A nanobody against prostate and testis expressed protein 2

The site on prostate and testis expressed protein 2, from Boreoeutheria, posed a problem of mixed chemistry. Aromatic and aliphatic side chains lay across its strands and loops, with charged and polar groups close by. A binder had to cover the nonpolar surface without stripping water from polar groups that it could not pair. Every structure and binding outcome here came from prediction, and none from measurement.

Target sequence: MSNGPTTCYKCNKYYLGSCTDVMSSCNVESEQSCATENIYILTKTGRSMYFYSKLSCMTHCEDFNILGSEKRTELICCKQSNYCNLPEGV

Starting nanobody sequence: ELQLVESGGGLVQAGGSLTVSCAASGFTFSDYVMHWSRQAPGKERELVATIFNPDYILYADTVKGRFTISRDNAKNTLYLQMNSLKPEDTAMYYCARSDPYPPENAYWGQGTQVTVSG

Modelled complex:
Amino acid sequence: MSNGPTTCYKCNKYYLGSCTDVMSSCNVESEQSCATENIYILTKTGRSMYFYSKLSCMTHCEDFNILGSEKRTELICCKQSNYCNLPEGV
Amino acid sequence: ELQLVESGGGLVQAGGSLTVSCAASGFTFSDYVMHWSRQAPGKERELVATIFNPDYILYADTVKGRFTISRDNAKNTLYLQMNSLKPEDTAMYYCARSDPYPPENAYWGQGTQVTVSG
């Protein structure tokens, strides 16, 4: 297997192209990859409305969706390049 | 046609308070995440606050505890109550509607100027 990224974006709440505090970076340790967690609000009519993202280095990251009663969390893992975990948009 | 019209800006002394408003039309207001952003001269635009409903609100750390975002869905109006104002809060304040996906585009108003003097 080729090496993955060595550095990822880190932000606890990312929205509209910016981090609500300070965008930083994290170094990828063994068995980590870059991760994006997209948080969606589920309306009573069943519509998903994007709210914010969390960017991090994550151990044993796997793509999945967690569907709750009032929100959905979409986890997206990437390994192709440094800083690959920026959400699409903007 | 989609319109966002900000109002309520003005001159205020440091430590003071001010509320800015945004009147929305041309879309179903209650279905969308709304936000306030601001831009000072020579600086990049920065997110101030977002809201879907009272349980889903997000603030920039620079304004947390001092600013309150709210909305009145019956009046199609977004609000930003700004307390304990500082000179660094001086900026053009913009109302925006976000898309239901990670936002690539926001629909912006023309902005309302807030100026905080010492």
């Amino acid at each position: 297997m080729s090496n993955g990224p060595t550095t990822c974006y880190k932000c606890n709440k990312y929205y509209l192209g910016s981090c609500t505090d300070v965008m930083s970076s994290c170094n990828v340790e063994s068995e980590q990859s870059c991760a994006t967690e997209n948080i969606y609000i589920l309306t009573k009519t069943g519509r998903s409305m994007y709210f914010y993202s969390k960017l991090s280095c994550m151990t044993h990251c796997e793509d999945f969706n967690i569907l709750g009663s009032e929100k959905r969390t979409e986890l997206i893992c990437c390994k192709q390049s440094n800083y690959c975990n920026l959400p699409e948009g903007v | 046609e989609l319109q966002l019209v900000e109002s309520g800006g003005g001159l205020v002394q440091a430590g003071g308070s001010l509320t800015v408003s945004c009147a929305a039309s041309g879309f179903t207001f209650s279905d969308y995440v709304m936000h306030w952003s601001r831009q000072a001269p020579g600086k990049e635009r920065e997110l101030v606050a977002t809201i879907f409903n009272p349980d889903y609100i997000l603030y920039a750390d620079t304004v947390k505890g001092r600013f309150t975002i709210s909305r009145d869905n019956a009046k199609n109006t977004l609000y930003l109550q700004m307390n304990s104002l500082k000179p660094e809060d001086t900026a053009m304040y913009y109302c925006a509607r976000s898309d239901p996906y990670p936002p690539e585009n926001a629909y912006w108003g023309q902005g309302t100027q807030v100026t905080v003097s010492g």

Numbering is sequential along each chain and follows no antibody scheme. Residues belong to the nanobody unless marked as the target's.

At the start, the nanobody used all three of its binding loops, or CDRs. H35, T50, P103 and framework residue L47 surrounded target Y15. F52, Y56 and L58 of CDR2 covered a surface including target I41, F51 and Y52, while CDR3 lay along target M49 and Y50. Each variant was made from, and compared with, the best design so far, called the working design.

1. Y32→L/T50→F ranked worse than the start. Y32 in CDR1 had rested on target M49, and T50 in CDR2 on target Y15. Removing one ring and adding another may have upset the fit, but the modelled complex was too uncertain to show how.

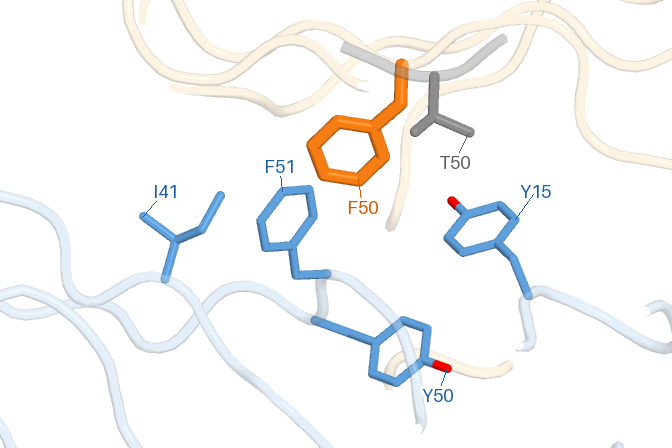
T50→F near target Y15, I41, Y50 and F51, with the old side chain gray, the new one orange and the target's residues blue. The close-ups each come from a single predicted structure, whose polar contacts are dashed; the text counts only contacts that most of the models share.

2. Y56→D/L58→I was predicted to diminish binding. Y56 had covered target I41 and F51, and L58 had met target K13, F51 and Y52. No reliable binding geometry emerged. Aspartate is short and costly to dehydrate, so it was probably a poor replacement for a ring on this nonpolar surface, though isoleucine may have contributed.

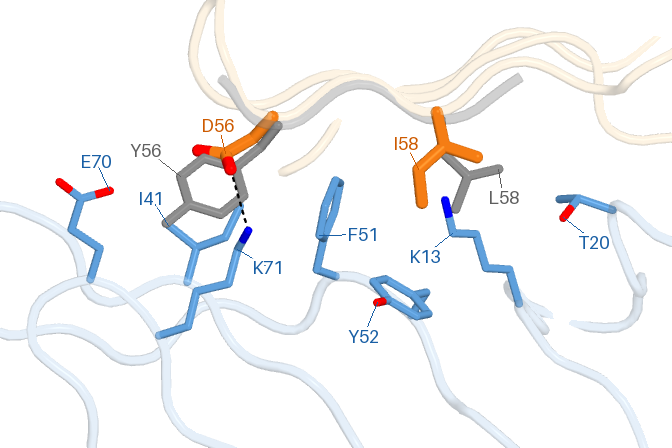
Y56→D/L58→I among target K13, I41, F51, Y52 and E70.

3. L58→I/P102→D was expected to hurt. P102 in CDR3 had leaned against target Y40 and Y50, and aspartate offered those rings a charge in place of proline's hydrocarbon. Isoleucine kept leucine's size but branched nearer the backbone. Either change could have spoiled the packing, and the nanobody could not be placed with confidence.

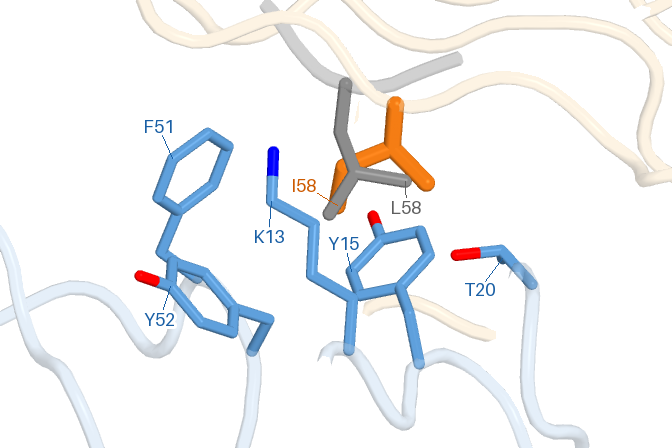
L58→I beside target K13, Y15, F51 and Y52.

4. With Y32→L/L58→Q, the nanobody ranked far worse. Glutamine brought a polar amide to a position facing target F51 and Y52, while the ring on target M49 was removed. Poorer nonpolar cover was a plausible cause, although there was no trustworthy model to inspect.

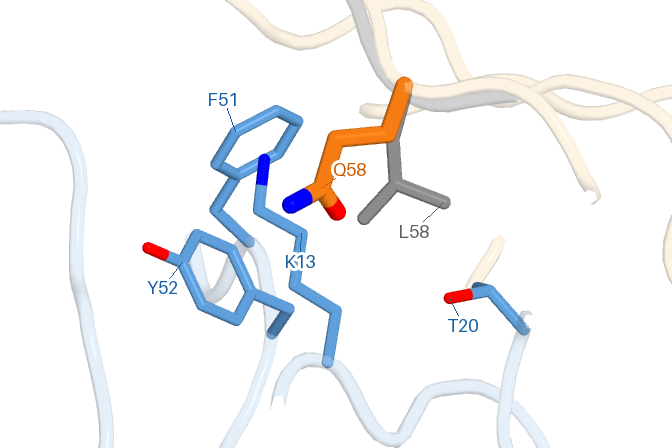
L58→Q, laid onto the earlier design's pose, with target K13, T20, F51 and Y52.

5. P54→E/A106→V was predicted to boost binding. Neither position, in CDR2 and CDR3 respectively, touched the target consistently before or after. Elsewhere, F52 left target T43 and gained target Y15, M49 and F51, L58 lost target K13, and S98 lost its hydrogen bond to target Y15. The benefit may have come indirectly through loop shape. Both substitutions entered the working design.

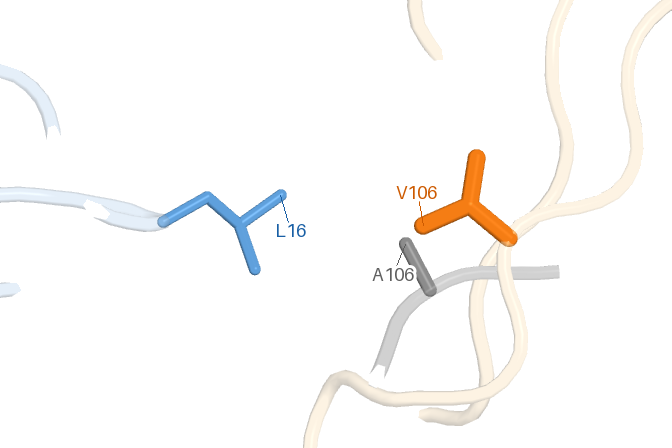
A106→V shown with target L16.

6. T50→F/L58→V ranked worse. F50 kept the contact with target Y15 and extended to target F51 and Y52, while V58 exchanged target Y15 for target K13. Meanwhile the nanobody's F52 lost target Y15 and F51. The added ring seemed to compete with its neighbour for the same surface.

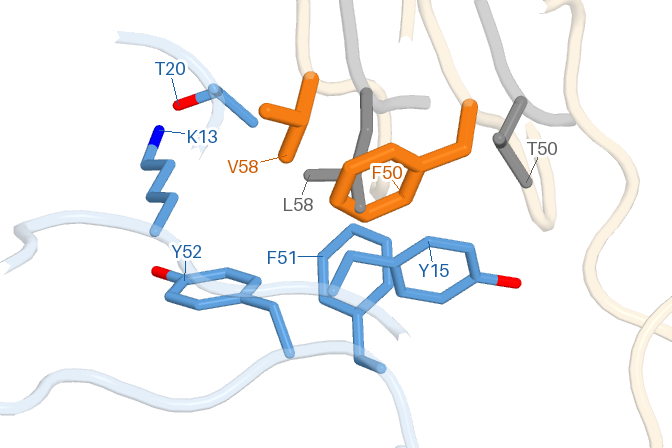
T50→F/L58→V beside target K13, Y15, F51 and Y52.

7. F52→T/I57→L was expected to hurt severely. F52 had nestled among target Y15, I41, M49 and F51, whereas I57 had only grazed target F51. A small, polar threonine probably could not fill the ring's place, but the complex was poorly defined and the two effects could not be separated.

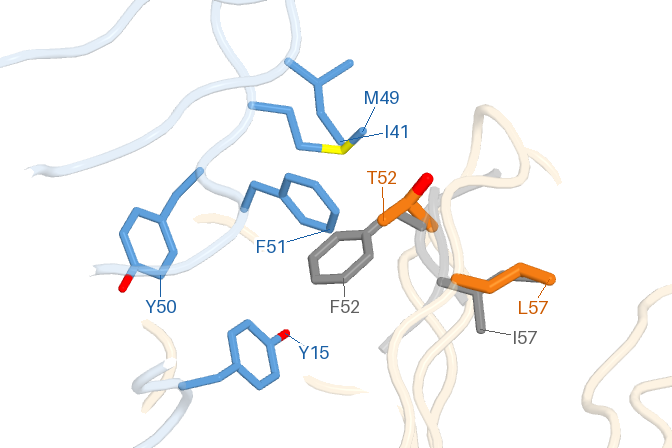
F52→T/I57→L, laid onto the earlier design's pose, with target Y15, I41, M49 and F51.

8. For F52→W/P100→Q, the prediction was diminished binding. Both original residues had touched target M49. Tryptophan may have been too large for phenylalanine's niche, or losing proline may have loosened CDR3. The new contacts were too uncertain to decide.

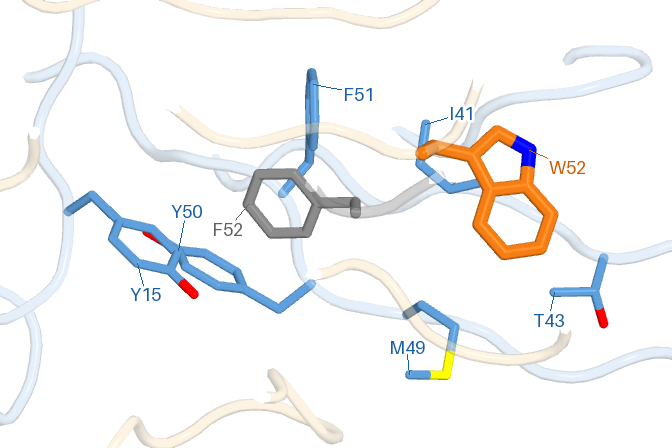
F52→W among target Y15, I41, M49 and F51.

9. T50→M/N53→V left the ranking about level. Methionine met target Y15 as threonine had. In CDR2, N53 had brushed target I41, whereas V53 settled on target M49. E54 gained target T43 and a hydrogen bond to the backbone of target K44, but F52 lost target I41 and Y56 lost its hydrogen bond to target E70. Gains and losses may have cancelled, and neither substitution was kept.

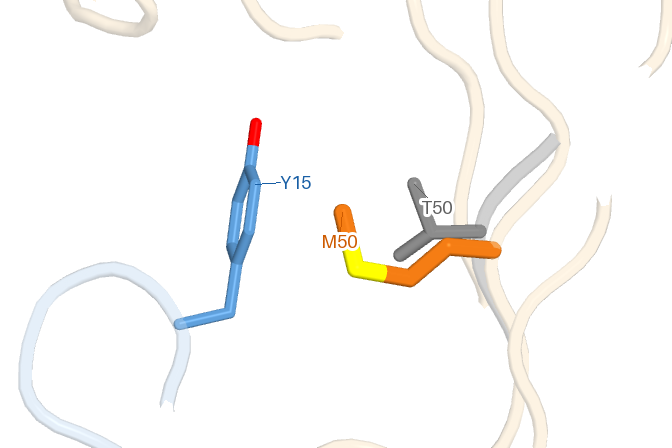
T50→M beside target Y15.

10. N53→I/L58→I ranked far worse. N53 had made only light contact, while L58 had fitted against target Y15, F51 and Y52. No dependable complex was obtained. Since variants 2 and 3 also carried I58, its altered branching was a reasonable suspect.

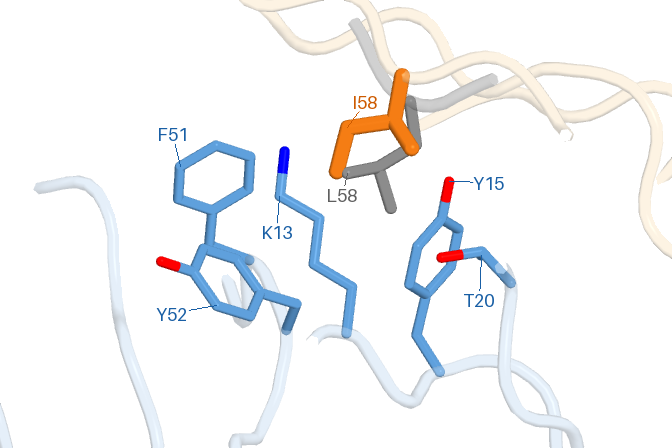
L58→I with target K13, Y15, T20, F51 and Y52.

11. F52→L/N53→I was expected to help. The smaller L52 retained target M49 and F51 but released target Y15 and I41, and I53 lay against target M49. E54 engaged target T43 and K44, hydrogen bonding to the latter's backbone, while Y56 let go of target E70 and K71. A nonpolar partner for the methionine plausibly contributed, although V53 had reached it without net benefit in variant 9. This became the working design.

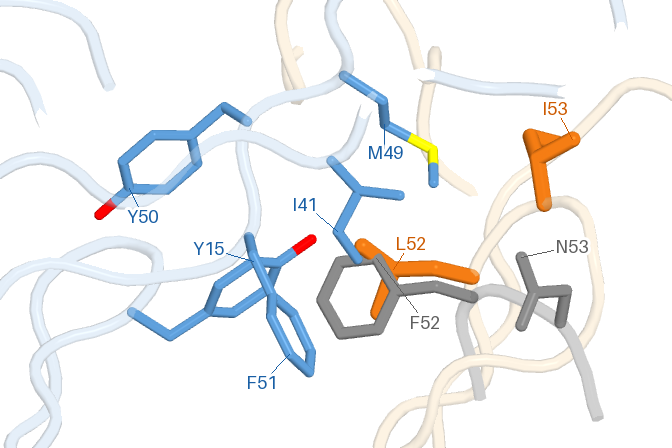
F52→L/N53→I among target Y15, I41, M49 and F51.

12. I57→L/L58→F was predicted to diminish binding sharply. I57 had been peripheral, but L58 had adjoined the rings of target Y15, F51 and Y52. A rigid, bulkier phenylalanine may not have fitted there. The nanobody's placement was uncertain, however, and L57, also present in variant 7, could have shared the blame.

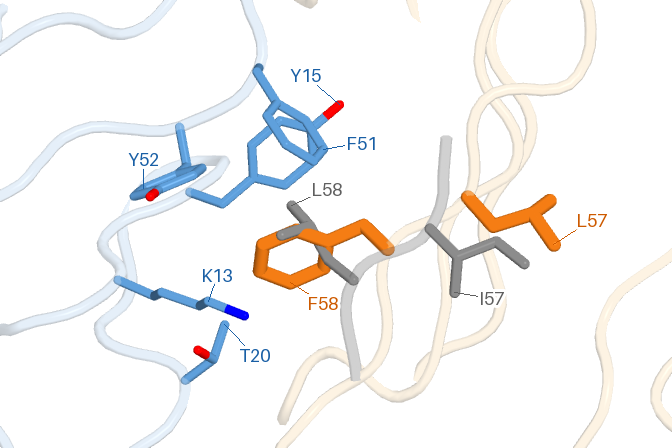
I57→L/L58→F beside target K13, Y15, F51 and Y52.

13. The L52→F/Y56→D variant ranked far worse. L52 had touched target M49 and F51, and Y56 target I41 and F51, but their replacements could not be located reliably. Earlier working designs had accommodated F52, so the likelier cause was aspartate facing a hydrophobic patch, as suspected in variant 2.

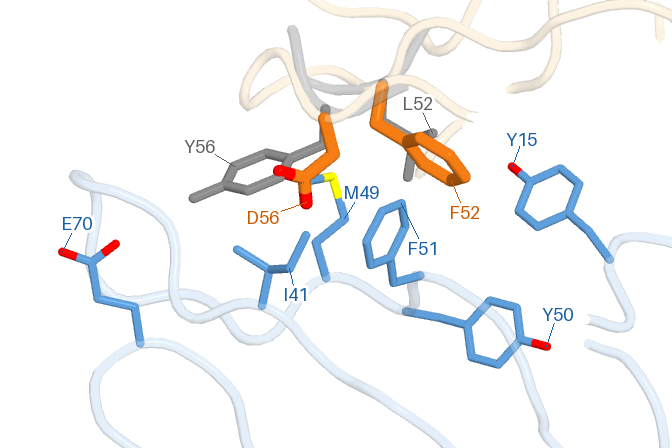
L52→F/Y56→D, laid onto the earlier design's pose, with target Y15, I41, M49, F51 and E70.

14. S98→L/Y101→M was expected to hurt greatly. In CDR3, S98 had just reached target L16, while Y101 had spread over target R47, S48 and M49. Flexible methionine may have covered that strand less well than a flat ring, or leucine may have crowded the loop. Modelling yielded no convincing arrangement.

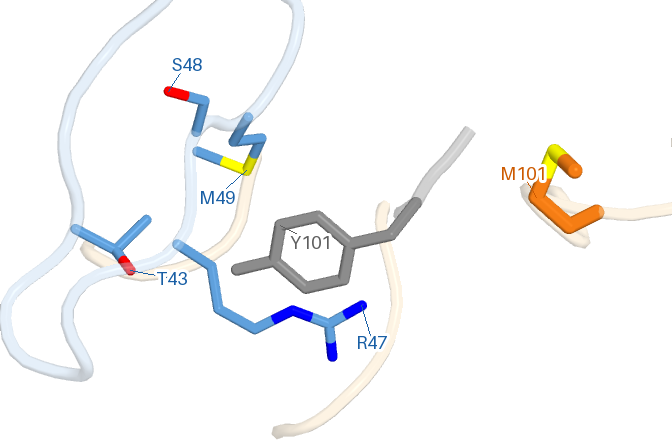
Y101→M, laid onto the earlier design's pose, with target T43, R47, S48 and M49.

15. With E54→T/I57→W, predicted binding diminished steeply. E54 had lain against target T43 and K44 and bonded to the backbone there. Threonine was perhaps too short to do the same, while tryptophan added bulk near target F51. Without a well-defined complex, both explanations remained open.

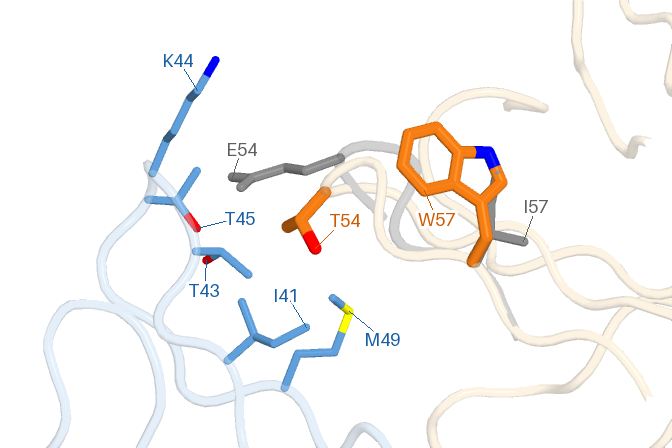
E54→T/I57→W, laid onto the earlier design's pose, with target I41, T43, K44 and T45.

16. E54→Q/Y56→A ranked far worse. Glutamine preserved the length that had reached target K44 but removed the charge, and alanine deleted the ring covering target I41 and F51. No clear binding mode remained. The result fitted a need for Y56 without excluding a role for the carboxylate.

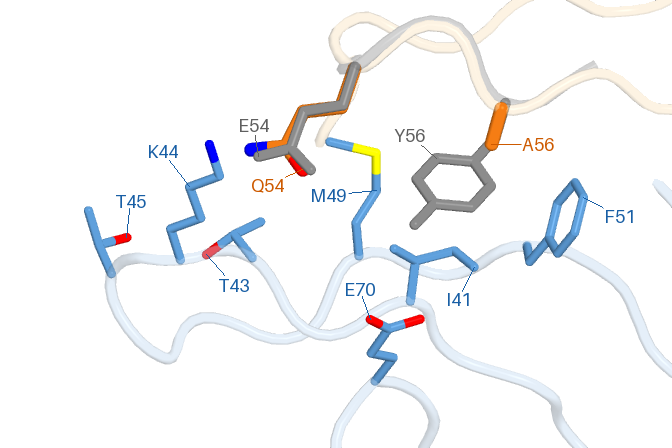
E54→Q/Y56→A near target I41, T43, K44 and F51.

17. L52→F/E104→G was predicted to boost binding. The restored ring kept target M49 and F51 and regained target Y15. E104 had made no persistent contact, and G104 only skimmed target L16, but nearby P100 now rested on target M49. Fuller aromatic packing, a more adaptable CDR3 or both may have helped, and both substitutions were kept.

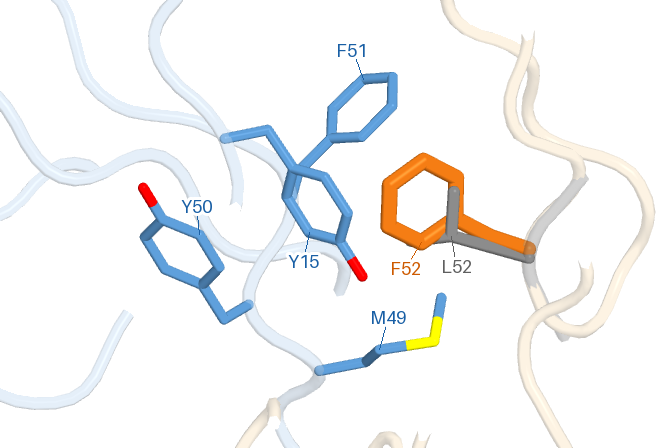
L52→F among target Y15, M49, Y50 and F51.

Variant 17 was the best design overall. It differed from the start by N53→I/P54→E/E104→G/A106→V, ranked far better, and had a confidently predicted interface.

Final nanobody sequence: ELQLVESGGGLVQAGGSLTVSCAASGFTFSDYVMHWSRQAPGKERELVATIFIEDYILYADTVKGRFTISRDNAKNTLYLQMNSLKPEDTAMYYCARSDPYPPGNVYWGQGTQVTVSG

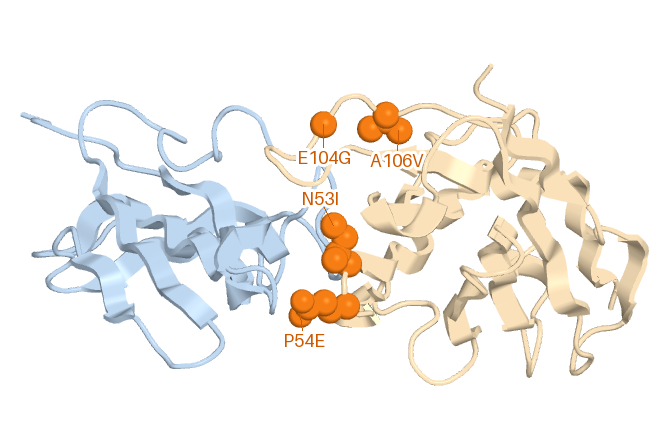
The whole final complex, with the target pale blue, the nanobody pale orange and the side chains that differ from the start as orange spheres.

The predictions favored a closely fitted, largely nonpolar CDR2. It carried phenylalanine at 52 against target Y15, M49 and F51, though leucine was tolerated, and isoleucine at 53 on target M49. Tyrosine at 56 covered target I41 and F51, and leucine at 58 met target Y15, F51 and Y52. H35 and T50 added cover on target Y15, while P100, Y101 and P103 followed the target strand from R47 to Y50. Hydrogen bonds ran from E54 to the backbone of target K44, and between the backbones of framework D61 and target T20.

Because substitutions came in pairs, these preferences remained inferences. The predictions disfavored variants that lost the ring at 56 or 101, changed the shape or polarity of L58, placed phenylalanine at 50 or threonine or tryptophan at 52, replaced E54, or exchanged P100 or P102 for a polar residue. Hydrophobicity alone did not appear sufficient, and the better-ranked designs seemed also to match the target's surface in size and branching.